Interviewer: Which surface does this nanobody cover? The target is bacterial enterobactin synthase component D: MQIDSPIPRNPDTREPLWPDGVVGSITHSGKWAVAVVASVSEIAAIGIDVEQIKRSINPGIARLVCTEDETAWLESLDSAQADLGLKAIFSAKESIYKCLFPRCRVPLTFQDATIALLPDWNGFHFQLHCLCPPLIIEQEARLEGVLRLSRQTILSGVFIKSMKSTG

The starting binder, numbered sequentially along its chain rather than by an antibody scheme, is: QVQLVESGGGLVQAGGSLRLSCAASGSIANFYAMGWYRQAPGKQRELVAAILRNGKLFYADSVKGRFTLSRDNAKNTVYLQMNSLKPEDTAVYYCNVWLRDDYWGQGTQVTVSS

Co-folded model of the target and the binder:
């Protein structure tokens, strides 16, 4: 369900326009909708994503989404875990995109990041293979995120803490 | 809900050209990818060409340089211009829009005679 919030949306991209001093992210899939907001004094950027575990994956998704390293990792898993892993990688990349690129005007693809899930699948690290977004440099951000699996959904999140000025 | 209307398939001689079109109706503002797949008899369905939501284009190696995917400025129609067609391009071509769910067209037959 899409949130029909009083928050204004960019007329061209339909992304939410947050009030000054606020960052946030909205995601939905099927019956699920999730929103987060935070103060920019503590969180410089945030992105979240929810995916449904039962949804069918079209045969081209892995080719569009995964890097060579991710493809090799998925091929090492049995078919049920590979399907879940692909959805987790996709969700993580959505969170990265939503977090890092709202102010970026450089077109980005799924191939611009490589995800490595933690062994317990409760988090992930990532690498960027494109121009480093200024926000990463400015905040000395850790390239990591959180992942939560339920019986029906995958929820992912990436956020970048605000650093204190040193100057 | 998304509906896909495909057109442009048919029979053509090797070396010829066809242009497939796919008009999507309904809300696709948040699509992840739009494009074309194909499936020849006895083979797996394969990605032919796709455009991602950020505008990046992908082509199968077998069609690079011969096929061109484009999107109408109205943003709801994609086209596949297929030039220098070969008998191995013979397949059913399916339009796909990937949102939270996948939406597929009914498929259109492309037959390339030698």
């Amino acid at each position: 369900m899409q949130i029909d919030s009083p928050i204004p949306r960019n007329p061209d991209t339909r992304e939410p326009l947050w009030p000054d001093g606020v960052v946030g992210s909205i995601t939905h899939s099927g019956k699920w909708a999730v929103a987060v907001v935070a103060s920019v004094s503590e969180i410089a950027a945030i992105g979240i994503d929810v995916e449904q575990i039962k949804r069918s994956i079209n045969p081209g998704i892995a080719r569009l989404v995964c890097t060579e390293d991710e493809t090799a990792w998925l091929e090492s898993l049995d078919s049920a875990q590979a399907d879940l892993g692909l959805k987790a990688i996709f969700s993580a990349k959505e969170s990265i995109y939503k977090c890092l690129f709202p102010r970026c005007r450089v077109p980005l693809t799924f191939q611009d990041a490589t995800i490595a899930l933690l062994p317990d699948w409760n988090g992930f690290h990532f690498q960027l293979h494109c121009l480093c977004p200024p926000l990463i440099i400015e905040q000395e951000a850790r390239l990591e995120g959180v992942l939560r699996l339920s019986r029906q959904t995958i929820l992912s999140g990436v956020f970048i803490k605000s650093m204190k000025s040193t100057g | 809900q998304v509906q896909l209307v495909e057109s442009g398939g048919g029979l053509v001689q090797a070396g010829g050209s066809l242009r497939l079109s796919c008009a999507a109706s309904g809300s696709i503002a948040n699509f992840y990818a739009m494009g074309w797949y194909r499936q020849a008899p006895g083979k797996q369905r394969e990605l032919v060409a796709a455009i991602l939501r950020n505008g990046k284009l992908f082509y199968a190696d077998s069609v690079k340089g011969r096929f061109t995917l484009s999107r109408d400025n109205a943003k709801n129609t994609v086209y596949l211009q297929m030039n220098s067609l070969k008998p191995e391009d013979t397949a059913v071509y399916y339009c796909n829009v990937w949102l939270r769910d996948d939406y597929w067209g009914q498929g259109t037959q492309v037959t390339v005679s030698s």

Designer: It covers a patch of target helices bearing the hydrophobic Ile61, Leu64, Val65, Phe90 and Phe110, along with Glu94 and Tyr97. Loops contribute Arg55, Asn58 and Thr109. All structures and binding outcomes here are computed, and none has been checked by experiment.

Interviewer: What happens with aspartate 102 to asparagine, in the binder's CDR3?

Designer: Asp102 lies against the target's Asn58 and hydrogen bonds to it. With the substitution, computed binding goes down. Asparagine keeps those contacts, though the binder's Tyr37 loses touch with the target's Gly60. The negative charge may be useful here.

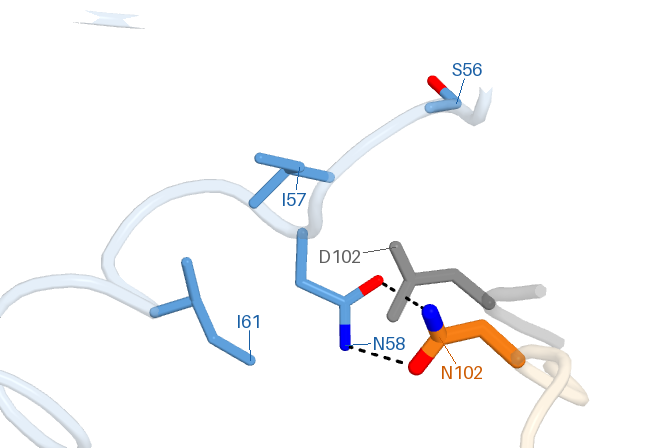
Aspartate 102 to asparagine near the target's Asn58 and Ile61, with the old side chain gray, the new one orange and target residues blue. Dashes in these pictures mark polar contacts in a single prediction; a bond that most other predictions lack is treated as absent in the text.

Interviewer: And phenylalanine 58 to threonine, in CDR2?

Designer: The binder's Phe58 rests on the target's Leu64 and Gln111. This design scores below the parent sequence. Threonine only grazes the target's Arg63, and is probably too short to cover Leu64 as the ring does.

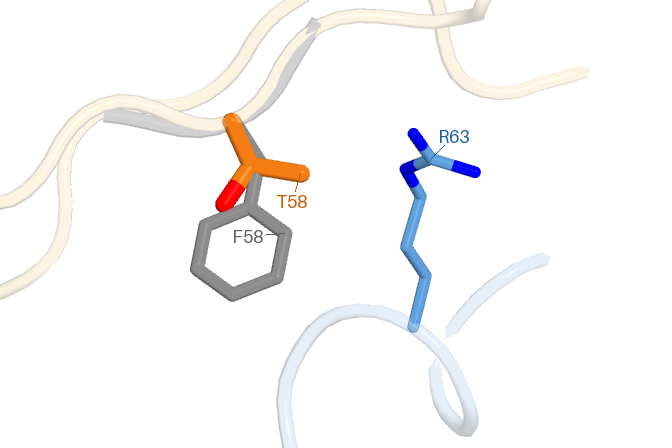
Phenylalanine 58 to threonine near the target's Arg63, with the old binder laid onto the new pose.

Interviewer: What about arginine 100 to glycine together with aspartate 102 to glutamate?

Designer: In CDR3, Arg100 only brushes the target's Arg55, while Asp102 bonds to its Asn58. Computed binding goes up, and both substitutions enter the parent sequence. Glu102 hydrogen bonds to Asn58's backbone as well as its side chain, and reaches the target's Ile61. The binder's Leu47 also meets the target's Gly60. Longer reach may help, as may removing a positive charge near Arg55, but neither substitution can be credited alone.

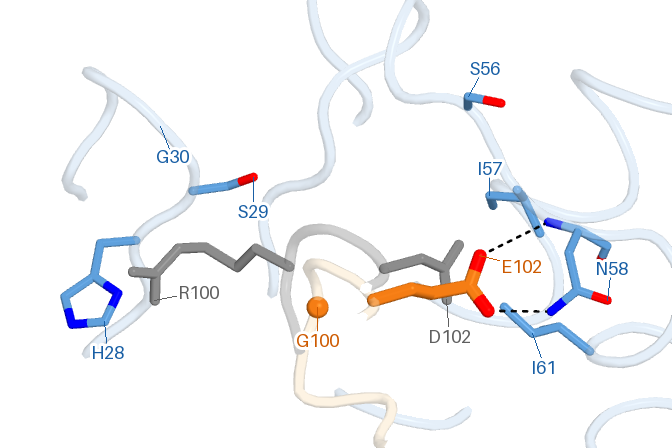
Aspartate 102 to glutamate and arginine 100 to glycine, with the target's Ser56, Ile57, Asn58 and Ile61.

Interviewer: How does tyrosine 32 to phenylalanine fare, in CDR1?

Designer: Tyr32 sits against the target's Phe90 and Glu94. Computed binding drops sharply, and the binder cannot be placed reliably. Only a hydroxyl is removed, so a polar tip may matter near Glu94, although no hydrogen bond from it is evident.

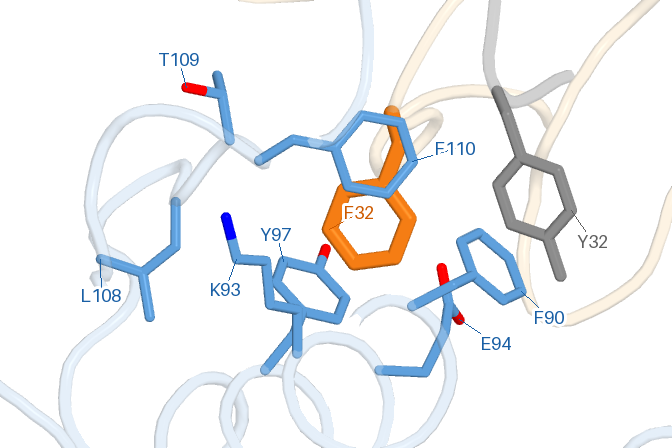
Tyrosine 32 to phenylalanine, with target residues including Phe90, Glu94 and Phe110.

Interviewer: And leucine 52 to phenylalanine, in CDR2?

Designer: Leu52 touches the target's Leu64 in the parent sequence. The design scores far below that parent, again without a trustworthy pose. Perhaps the rigid ring is too bulky for the space.

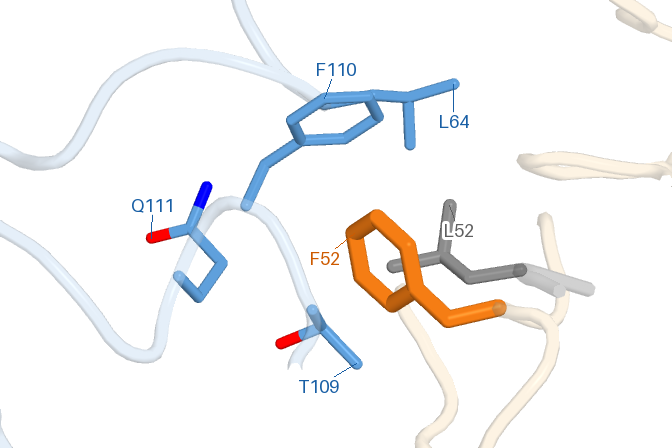
Leucine 52 to phenylalanine, with the target's Leu64, Thr109, Phe110 and Gln111.

Interviewer: What does lysine 56 to valine do, in the same loop?

Designer: The binder's Lys56 leans on the target's Thr109. Computed binding falls a long way. Valine still touches Thr109, so the contacts don't explain it. The loss of length or positive charge could be responsible.

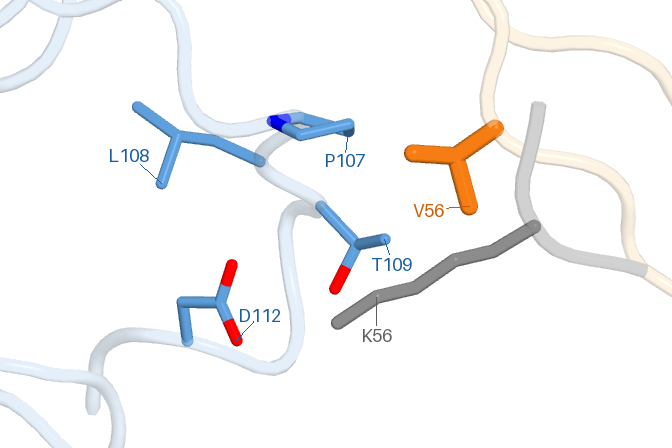
Lysine 56 to valine beside the target's Pro107, Leu108, Thr109 and Asp112.

Interviewer: And lysine 56 to arginine?

Designer: From the same lysine against Thr109, computed binding goes up, and Arg56 is carried forward. It keeps that contact and adds a salt bridge to the target's Asp112. Alongside the valine result, this suggests that a long, positive side chain suits the spot.

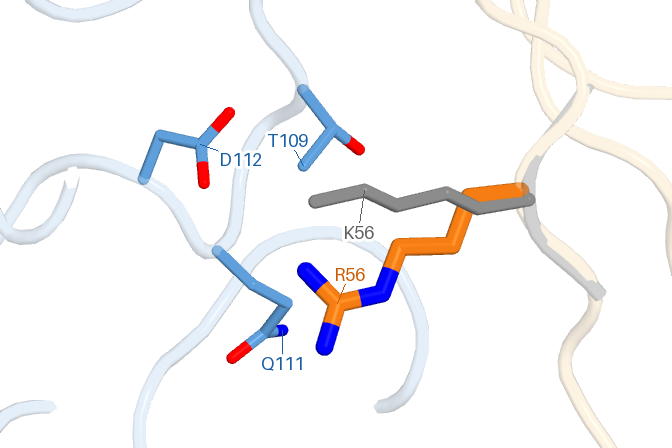
Lysine 56 to arginine, with the target's Thr109, Gln111 and Asp112.

Interviewer: What about asparagine 54 to phenylalanine, also in CDR2?

Designer: Asn54 touches the target's Pro107 and Thr109 and hydrogen bonds to the Pro107 backbone. This design scores above the parent sequence and replaces it. Phe54 gives up the hydrogen bond but lies against the target's Tyr97 and Pro107, rings that plausibly suit an aromatic partner. The binder's Arg53 shifts from Tyr97 to the target's Phe110, and its Arg56 gains contact with Gln111.

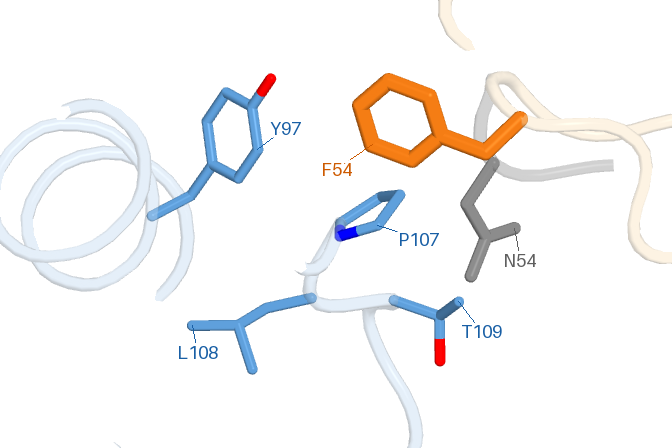
Asparagine 54 to phenylalanine, with the target's Tyr97, Pro107, Leu108 and Thr109.

Interviewer: Then phenylalanine 54 to glutamine, with glycine 100 to serine?

Designer: Phe54 covers the target's Tyr97 and Pro107, and Gly100 hydrogen bonds through its backbone to the target's Arg55. Computed binding goes down steeply. Ser100 keeps that bond, but Gln54 leaves Tyr97 and runs along Pro107, Leu108 and Thr109. The binder's Leu52 and Arg53 lose the target's Phe110, and Glu102 loses its bond to the Asn58 backbone. Removing the ring may contribute, though serine could share the blame.

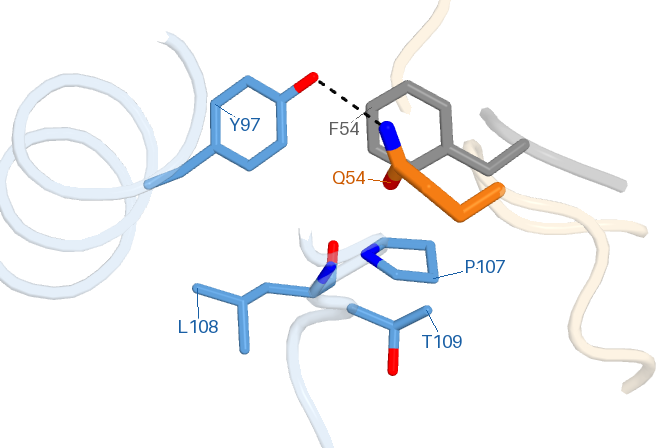
Phenylalanine 54 to glutamine, with the target's Tyr97, Pro107, Leu108 and Thr109.

Interviewer: How about leucine 52 to glutamine plus phenylalanine 54 to asparagine?

Designer: Leu52 now contacts the target's Leu64 and Phe110, while Phe54 meets its Tyr97 and Pro107. The pair scores below the parent sequence. Gln52 makes only faint contact with Leu64, Thr109 and Phe110, and Asn54 touches just Thr109. Both put polar groups where hydrophobic ones sat, a likely cost that cannot be divided between them.

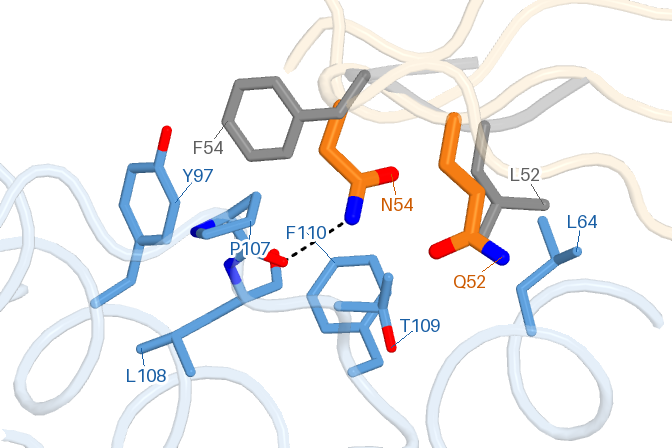
Phenylalanine 54 to asparagine and leucine 52 to glutamine, with target residues including Leu64, Tyr97, Pro107 and Phe110.

Interviewer: What does tyrosine 32 to phenylalanine do in the current parent sequence?

Designer: Here Tyr32 rests on the target's Phe90 and Phe110. Computed binding is much lower. Phenylalanine keeps both contacts and also touches Glu94, while the binder's Arg53 loses Phe110. The same loss in two backgrounds points to a role for the hydroxyl, though the contacts don't reveal what it is.

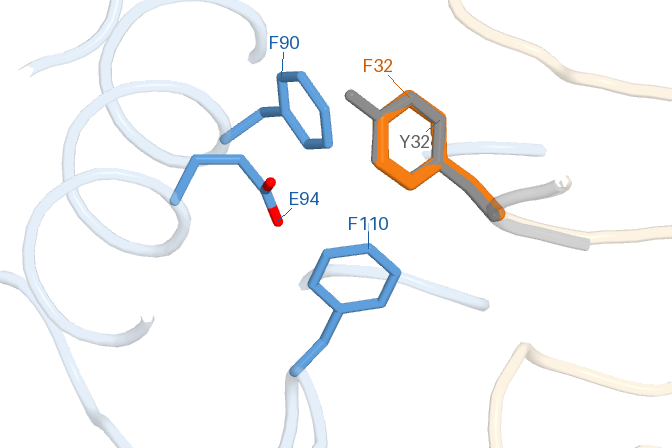
Tyrosine 32 to phenylalanine, with the target's Phe90, Glu94 and Phe110.

Interviewer: And leucine 52 to arginine with phenylalanine 58 to asparagine?

Designer: Both binder residues touch the target's Leu64, with Leu52 also on Phe110 and Phe58 on Arg63. The design scores far below the parent sequence and yields no dependable pose. Charged and polar replacements probably make a poor cover for Leu64, but either or both could be responsible.

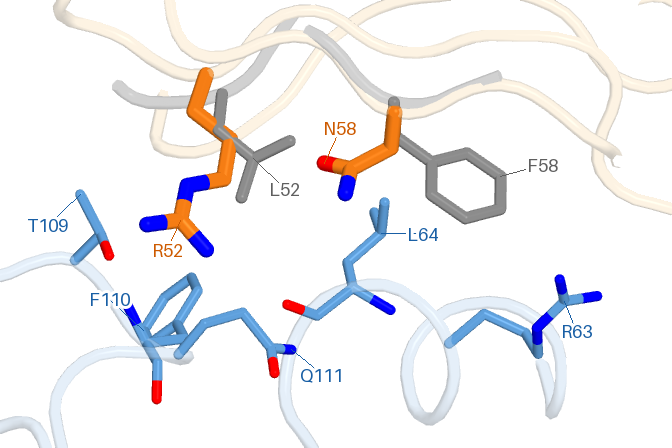
Leucine 52 to arginine and phenylalanine 58 to asparagine, laid onto the earlier design's pose, near the target's Arg63, Leu64 and Phe110.

Interviewer: What about phenylalanine 54 to asparagine with aspartate 101 to asparagine?

Designer: Phe54 lies on the target's Tyr97 and Pro107, and the binder's Asp101 forms a salt bridge with the target's Arg55. Computed binding goes down heavily. Asn54 touches Pro107 and Thr109, and the neutral Asn101 hardly meets Arg55. The binder's Leu52 and Arg53 again lose Phe110, and Glu102 its bond to the Asn58 backbone. Asparagine at 54 already scores below phenylalanine, and the broken salt bridge may add to that.

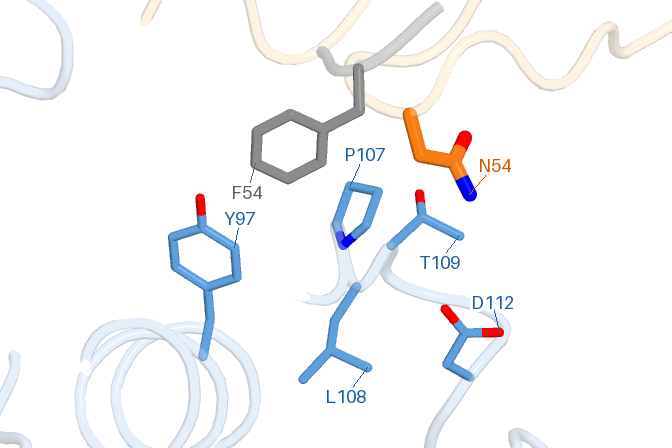
Phenylalanine 54 to asparagine, with target residues including Tyr97, Pro107 and Thr109.

Interviewer: And phenylalanine 54 to leucine, on its own?

Designer: This replaces the ring on the target's Tyr97 and Pro107, and it scores far below the parent sequence. Leucine reaches only Pro107. The binder's Arg53 moves from Phe110 back to Tyr97, and Arg56 regains a salt bridge with the target's Asp112, evidently without making up the loss. Hydrophobicity alone seems insufficient without a broad, flat ring.

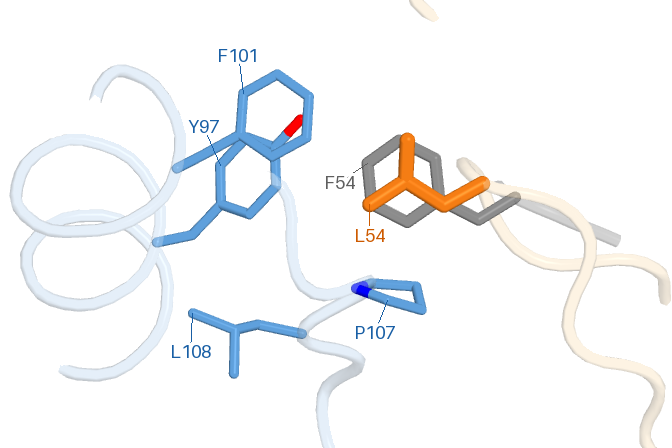
Phenylalanine 54 to leucine, with the target's Tyr97, Phe101, Pro107 and Leu108.

Interviewer: How does tyrosine 32 to lysine fare?

Designer: Tyr32 sits on the target's Phe90 and Phe110. With lysine, computed binding goes down. Lys32 keeps both contacts and adds a salt bridge to the target's Glu94, while the binder's Phe54 gains the target's Phe101 and Leu108. The drop is smaller than with phenylalanine, which fits a preference for a polar tip, ideally on a ring.

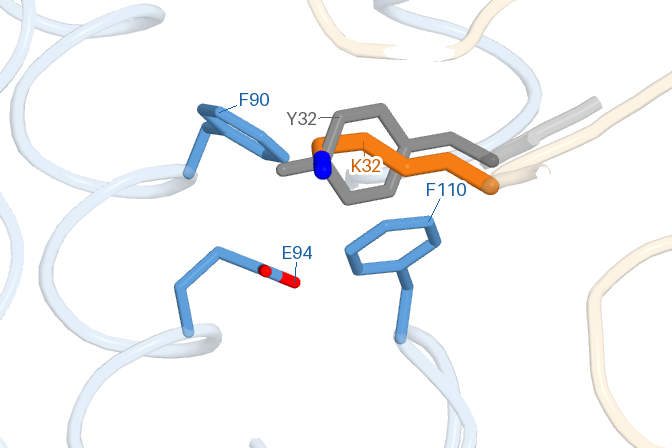
Tyrosine 32 to lysine, with the target's Phe90, Glu94 and Phe110.

Interviewer: And phenylalanine 54 to tyrosine?

Designer: Phe54 again starts against the target's Tyr97 and Pro107. The design scores below the parent sequence. Tyr54 keeps both contacts and adds a hydrogen bond to Tyr97, so the contacts leave the decline unexplained. Possibly, taking the hydroxyl out of water costs more than the bond returns.

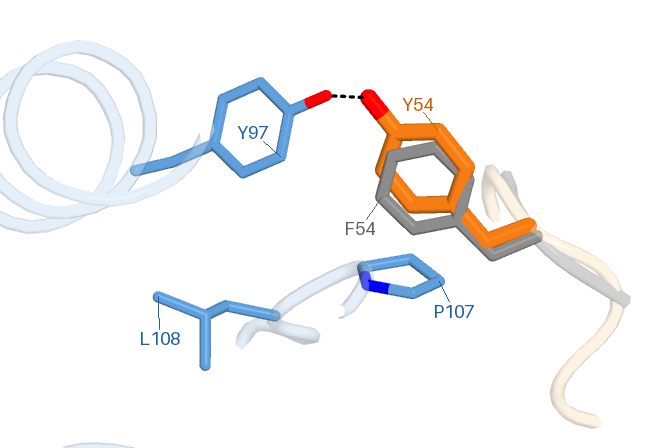
Phenylalanine 54 to tyrosine, with the target's Tyr97, Pro107 and Leu108.

Interviewer: Which design comes out best overall?

Designer: The one carrying Phe54, Arg56, Gly100 and Glu102. Its computed binding is far above that of the starting binder, and its interface is predicted with confidence. Its sequence is: QVQLVESGGGLVQAGGSLRLSCAASGSIANFYAMGWYRQAPGKQRELVAAILRFGRLFYADSVKGRFTLSRDNAKNTVYLQMNSLKPEDTAVYYCNVWLGDEYWGQGTQVTVSS

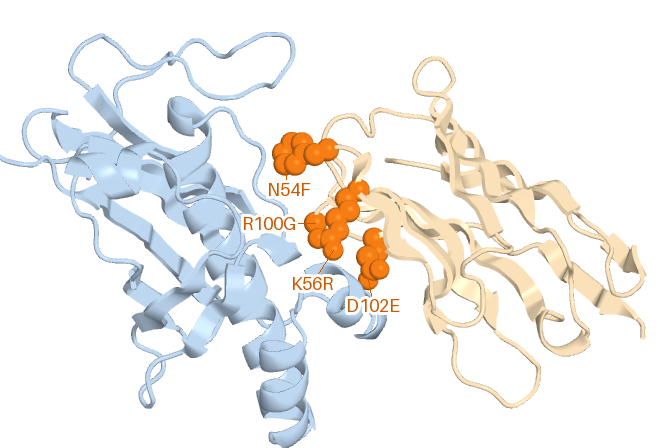
The whole final complex, with the target pale blue, the binder pale orange and the side chains that differ from the start as orange spheres.

Interviewer: So what does this target want from a binder?

Designer: The predictions favor hydrophobic cover for its helices. The binder's Leu52 and Phe58 shield the target's Leu64, and Tyr32 meets Phe90 and Phe110. The binder's Trp98, never varied, spans Ile61, Val65, Phe90 and Phe110. Position 54 does best with phenylalanine against the target's Tyr97 and Pro107.

Around that core, they favor charged side chains. The binder's Arg53 pairs with the target's Glu94, and its Arg56 hydrogen bonds to Thr109. Asp101 pairs with the target's Arg55, and Glu102, introduced together with Gly100, bonds to the target's Asn58.

They disfavor removing the hydroxyl at binder position 32, a ring at 52, a short side chain at 56 or 58, and a non-aromatic one at 54. Designs that put polar groups at 52 or neutralize 101 or 102 also score lower. An extra hydrogen bond or salt bridge does not by itself raise computed binding, as Tyr54 and Lys32 show.